Designing a minibinder against a replication initiator A N-terminal domain

A surface that mixes oily side chains with charges and exposed backbone poses two problems at once. A binder has to shield the hydrophobic groups from water while leaving each polar group either solvated or supplied with a partner. The site here, on a Replication initiator A N-terminal domain-containing protein from Bacillota, spreads such a mixture over helices and loops.

Target sequence: MAYLSKLSDLDPSLMDADSEQIYIPKVLFEHNDFKGLTYKEILLYSFLLNRLREPLDFIQKGYDDNEDTYVHFKVEDLCELLNQSKTTVISLKKRLAQYGLIEEVKAGSHQPNRIYLTDKLVPYIKG

Starting binder, 64 residues: SIEYLAMAVFFNVPLKSGAYDKESAKFFDKAETGLEFLELMKEYLKKNHKELYEKAMRIVEELQ

All structures and binding effects are computed estimates, and none has been tested experimentally. Each design is compared with the parent sequence, meaning the best one so far.

The first design combines Y4F, L15F, A25G and F37R. The predicted effect is strongly negative. In the parent sequence, binder Tyr4 lies against target Lys26 and Phe29, Leu15 against target Ile22, and Phe37 against target Tyr39, while Ala25 only skims the surface. The mutant has no reliable binding pose, so its contacts are unknown and no single mutation can be blamed.

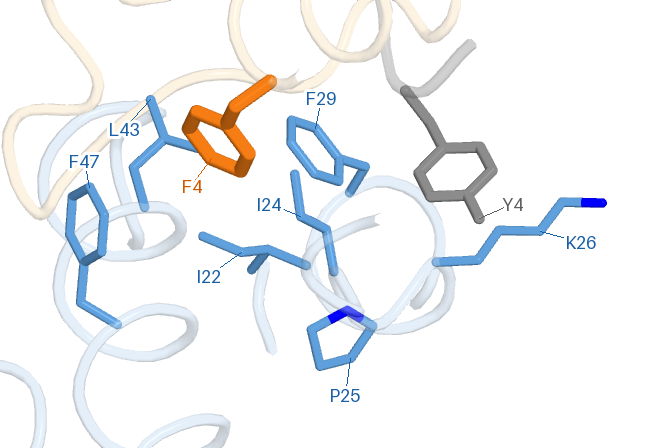
Y4F near target Lys26 and Phe29, with the variant overlaid on the parent pose, the old side chain in gray, the new one in orange and target residues in blue. Only one of the repeated predictions is pictured each time, with dashes for its possible hydrogen bonds; a bond that most other predictions lack is treated as absent in the text.

Next come L15A, F27V, F28L and A31G, and the modelled interface deteriorates sharply. Binder Phe28 originally sits among target Tyr39, Lys40, Leu43 and Leu82, and the backbone of binder Ala31 hydrogen-bonds to that tyrosine. All four replacements are smaller, so lost hydrophobic surface may be why no convincing complex forms.

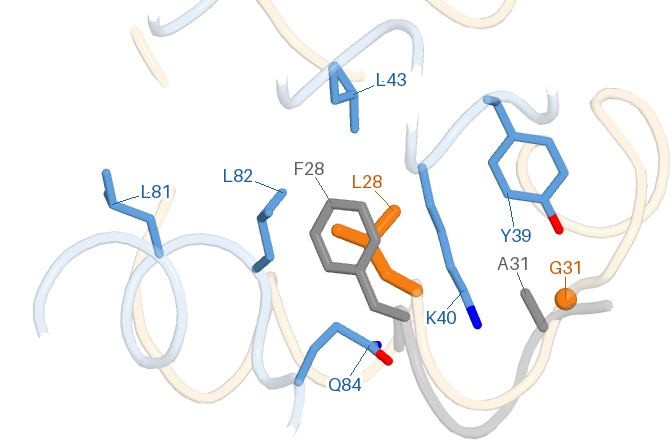
F28L and A31G beside target Tyr39, Lys40, Leu43 and Leu82.

With T33S alone, predicted affinity decreases greatly. Binder Thr33 is a loop residue that only grazes target Tyr39, yet removing its methyl group leaves the binder's placement uncertain. The contacts do not explain so large an effect.

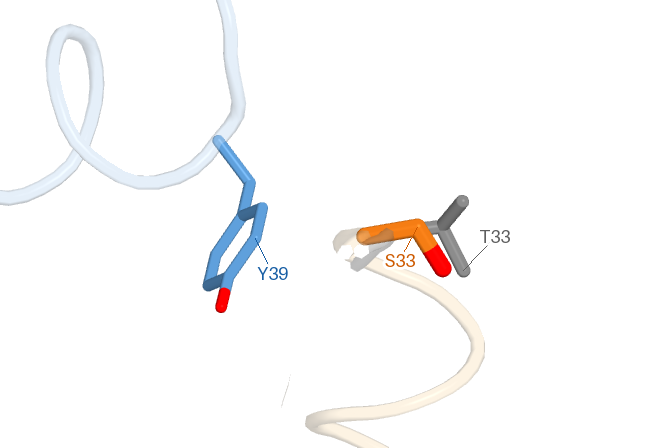
T33S near target Tyr39, with the variant overlaid on the parent pose.

The next design carries M7F, A8V, Y20F and K50P. The modelled interface improves greatly. In the binder's first helix, Phe7 keeps the methionine's contacts with target Phe29, Tyr39 and Leu43, and Val8 rests against target Ile24, which alanine hardly reaches. Binder Phe20 gives up the tyrosine's hydrogen bond to the backbone of target Leu81, and position 50 makes no lasting contact before or after.

Elsewhere, binder Ser1 and Tyr4 gain hydrogen bonds to target Glu30 and the Ile24 backbone, respectively, while the losses include a salt bridge from binder Lys16 to target Asp18. Fuller hydrophobic packing along the first helix is a plausible cause, although the mutations cannot be separated. This becomes the parent sequence.

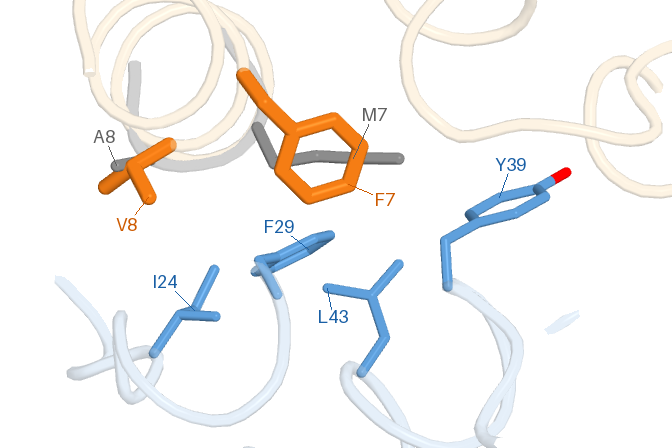
M7F and A8V with target Ile24, Phe29, Tyr39 and Leu43.

On that background, F37I makes the modelled interaction much weaker. Phe37, in the binder's third helix, leans on target Tyr39, and with isoleucine no dependable pose emerges. A branched aliphatic group may be a poor substitute for a flat ring against this tyrosine.

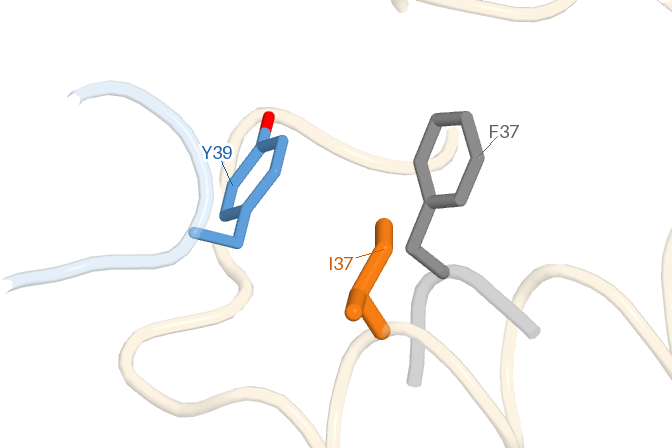
F37I beside target Tyr39.

F28V, in the second helix, has a strongly negative predicted effect. Binder Val28 still touches target Lys40 and Leu82, and its backbone hydrogen-bonds to target Tyr39 and Lys40, but the ring's packing against Tyr39 and Leu43 is gone. Valine is probably too short to span this patch.

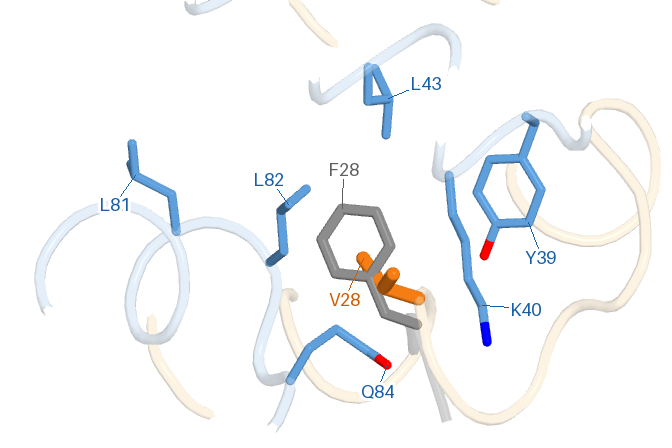
F28V among target Tyr39, Lys40, Leu43 and Leu82.

When Y4L, A25L, F28Y and A31K are made together, predicted affinity decreases steeply. Binder Leu4 lacks the hydroxyl with which tyrosine bonds to the target Ile24 backbone, while Tyr28 adds a hydroxyl to a ring that sits by target Leu43 and Leu82. Two alanines near the target also become much bulkier. Any of these could matter, and the complex is too uncertain to say which.

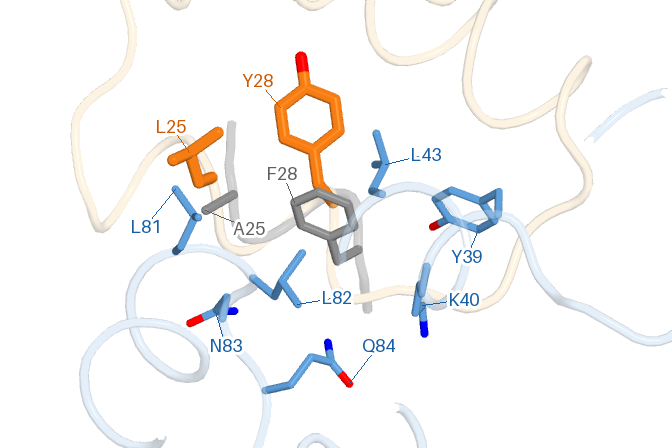
F28Y and A25L near target Tyr39, Leu43, Leu82 and Asn83, with the variant overlaid on the parent pose.

With A31W, the modelled interface deteriorates badly. In the parent sequence, the backbone of this binder loop residue hydrogen-bonds to target Tyr39. The mutant cannot be placed with confidence, perhaps because an indole does not fit where the chains approach so closely.

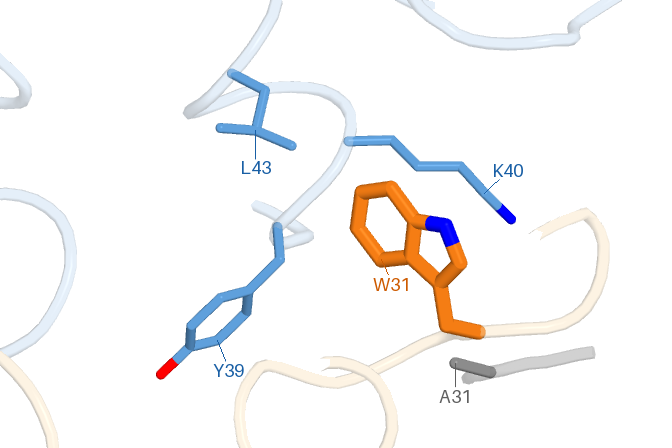
A31W near target Tyr39, Lys40 and Leu43.

The combination V8K, D29E, G34S and F37K makes the modelled interaction far weaker. Lysines replace the binder's hydrophobic partners for target Ile24 and Tyr39, and binder Asp29, which hydrogen-bonds to target Asn83 and Gln84, grows by a methylene. No trustworthy pose results. The cost of burying charge is a reasonable suspect, though it is not isolated here.

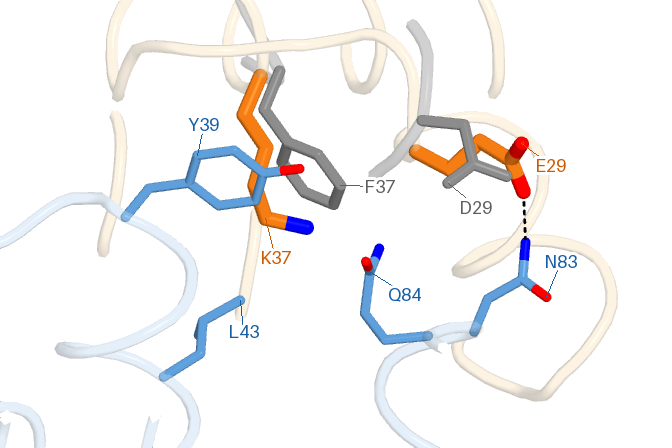
D29E and F37K with target Tyr39, Leu43, Asn83 and Gln84.

For S1Y, F27V, E32L and F37W, the predicted effect is negative, though less severe than in the previous design. Binder Tyr1 loses the serine's hydrogen bonds to target Glu30 and finds no steady partner. Around target Tyr39, binder Trp37 maintains contact, Leu32 remains marginal and Val27 loses an already faint touch. The missing hydrogen bonds may contribute, but the other mutations are not cleared.

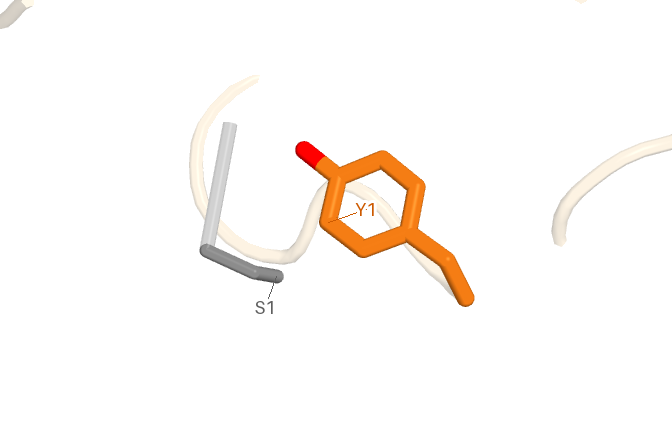
S1Y, with the old binder overlaid on the new pose and no target residue close enough to draw.

N12W decreases predicted affinity by a wide margin. Binder Asn12 lies against target Gln21 and hydrogen-bonds to the backbone of target Ile22. Tryptophan gives no credible pose, suggesting that its bulky ring cannot stand in for a small amide beside this loop.

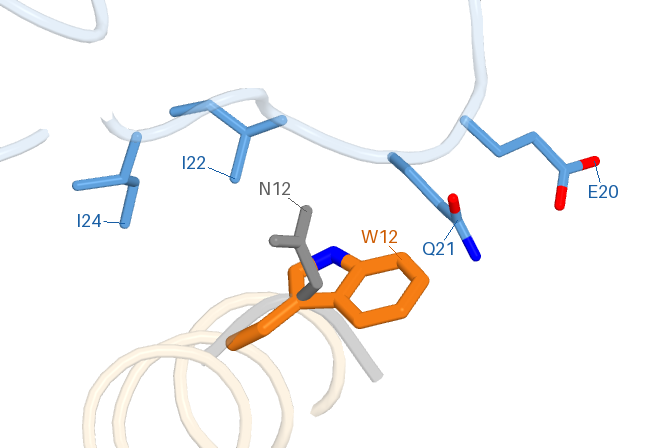
N12W beside target Glu20, Gln21, Ile22 and Ile24.

With F37M, the modelled interaction gets much weaker. Binder Met37 still lies against target Tyr39, so the contacts alone do not account for the drop. Taken with F37I, it suggests that hydrophobicity is not enough and the shape of the phenyl ring matters.

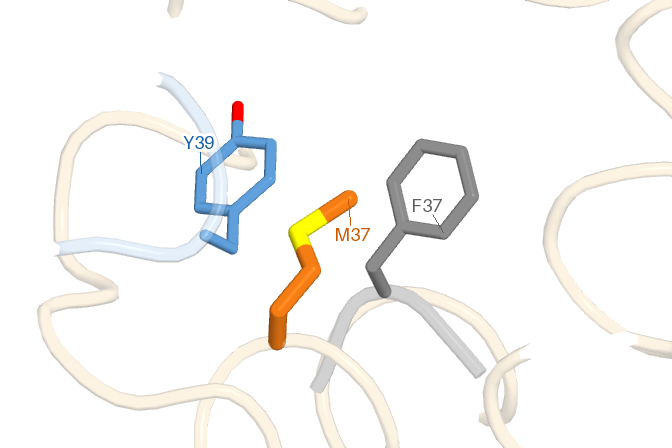
F37M beside target Tyr39.

K16Q leaves predicted affinity essentially unchanged. Binder Lys16 touches target Glu20, and glutamine touches both Glu20 and Gln21. The positive charge seems dispensable in this background, but with no clear gain the parent sequence keeps lysine.

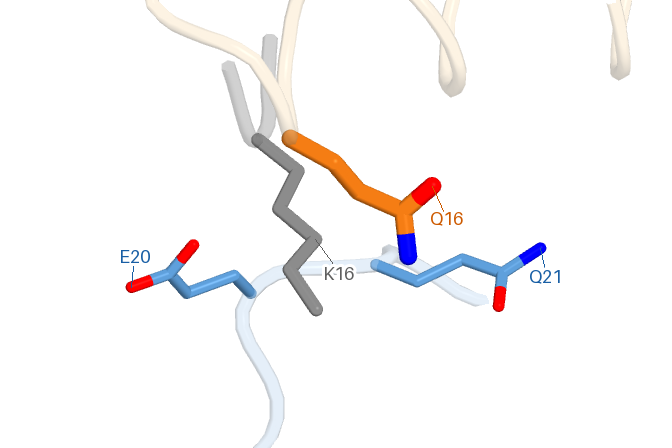
K16Q with target Glu20 and Gln21.

Another design brings together F11Y, K16Y, E32P and F37Y, with a strongly negative predicted effect. Binder Phe11 normally sits among target Ile22, Leu43 and Phe47, where an added hydroxyl could be buried without a partner. Proline may also strain the binder's loop. With no settled pose and several changes at once, both explanations remain guesses.

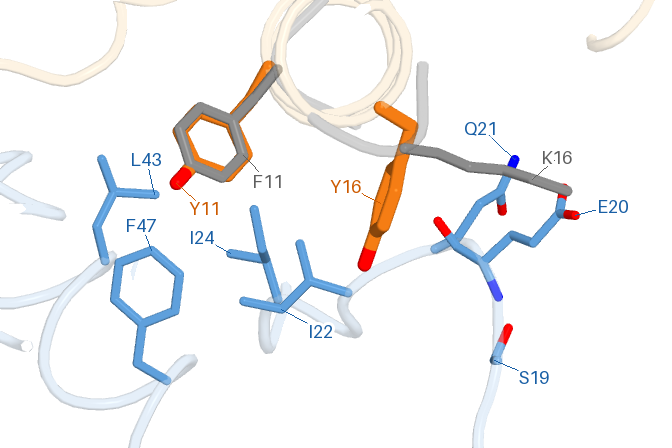
F11Y and K16Y near target Glu20, Ile22, Leu43 and Phe47.

With N12H, the modelled interface deteriorates greatly. Binder His12 keeps the hydrogen bond to the target Ile22 backbone, adds one to the Glu20 backbone, and lies against Gln21 and Ile22. Meanwhile, binder Phe11 loses contact with target Ile22. The larger side chain may disturb neighbouring packing, and the extra hydrogen bond evidently does not rescue it.

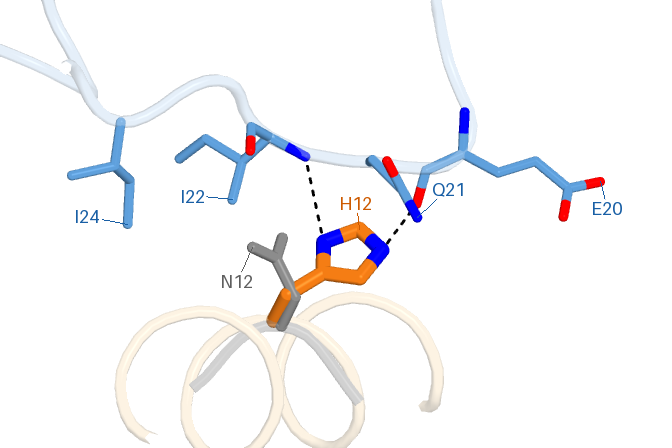
N12H beside target Glu20, Gln21, Ile22 and Ile24.

Y4V, N12Y, E32F and G34M together make the modelled interaction far weaker. They replace the binder side chains that bond to the backbone of target Ile24 and Ile22, and add bulk near target Tyr39. The binding geometry is unresolved. The result agrees with the other enlargements at position 12, without singling that one out.

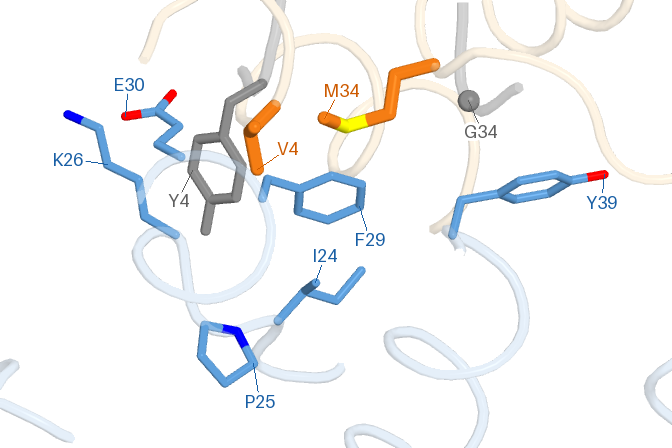
Y4V and G34M near target Ile24, Lys26, Phe29 and Tyr39, with the variant overlaid on the parent pose.

With P14M, predicted affinity increases greatly. Neither residue at binder position 14 makes steady contact with the target, so the effect appears indirect. Proline lacks the amide hydrogen needed for a regular helix, and replacing it may let the first helix seat differently. Binder Glu3, Phe7 and Leu15 gain contacts with target Phe29, Ile24 and Phe47, respectively. In exchange, binder Phe7 and Phe28 stop packing against target Tyr39, and Phe28 loses its backbone hydrogen bond to target Lys40. This becomes the parent sequence.

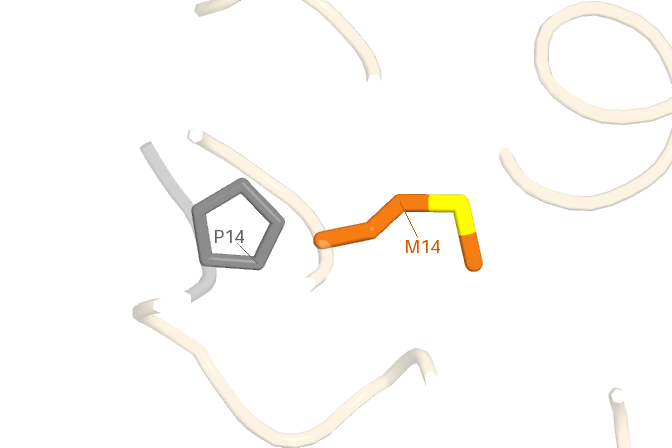
P14M, with no target residue close enough to draw.

F7D has a strongly negative predicted effect. Binder Phe7 nestles among target Ile24, Phe29, Ile42 and Leu43, whereas aspartate holds no steady contact. Binder Ser1 also loses its hydrogen bonds to target Glu30, and a few new contacts elsewhere do not compensate. A short carboxylate is presumably better off in water than against this oily patch.

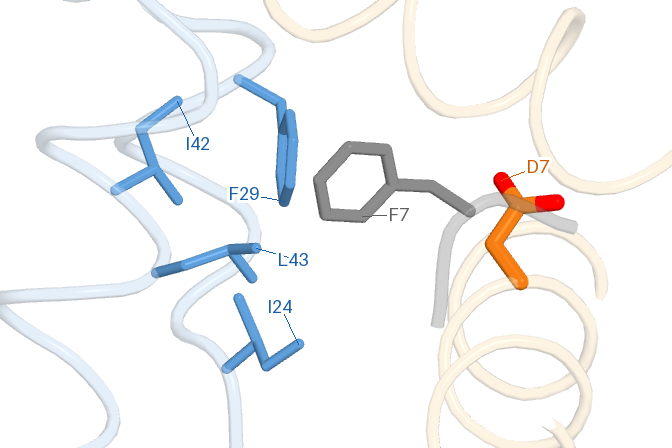
F7D with target Ile24, Phe29, Ile42 and Leu43.

The best design overall carries M7F, A8V, P14M, Y20F and K50P. Its interface is confidently modelled, and its predicted affinity is far above that of the starting binder.

Final sequence: SIEYLAFVVFFNVMLKSGAFDKESAKFFDKAETGLEFLELMKEYLKKNHPELYEKAMRIVEELQ

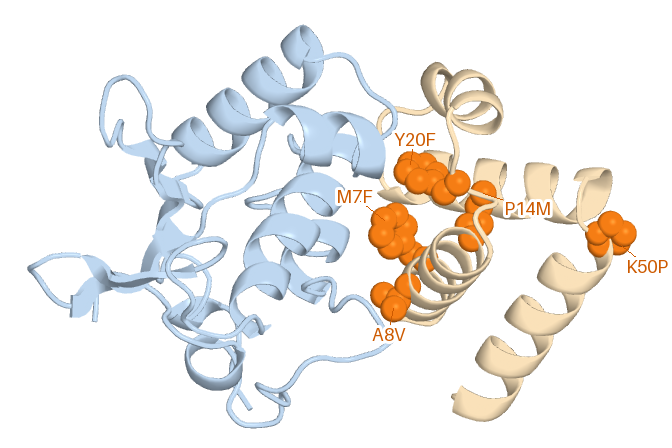
The final complex, with the target in pale blue, the binder in pale orange and side chains that differ from the start as orange spheres.

For this target, the predictions favor a hydrophobic face on the binder's first helix, with Phe7, Val8, Phe11 and Leu15 covering target Ile24, Phe29, Ile42, Leu43 and Phe47. Hydrogen bonds border that face, from binder Ser1 to target Glu30 and from binder Tyr4 and Asn12 to the target backbone. Around target Tyr39, they favor phenylalanine at binder positions 28 and 37, a small residue at 31 and threonine at 33. Nearby, binder Asp29 pairs with target Lys40 and Gln84, though its contribution is never isolated.

The same predictions argue against proline at binder position 14, a carboxylate at 7, rings in place of the compact amide at 12, a bulky residue at 31, and aliphatic substitutes at 28 or 37.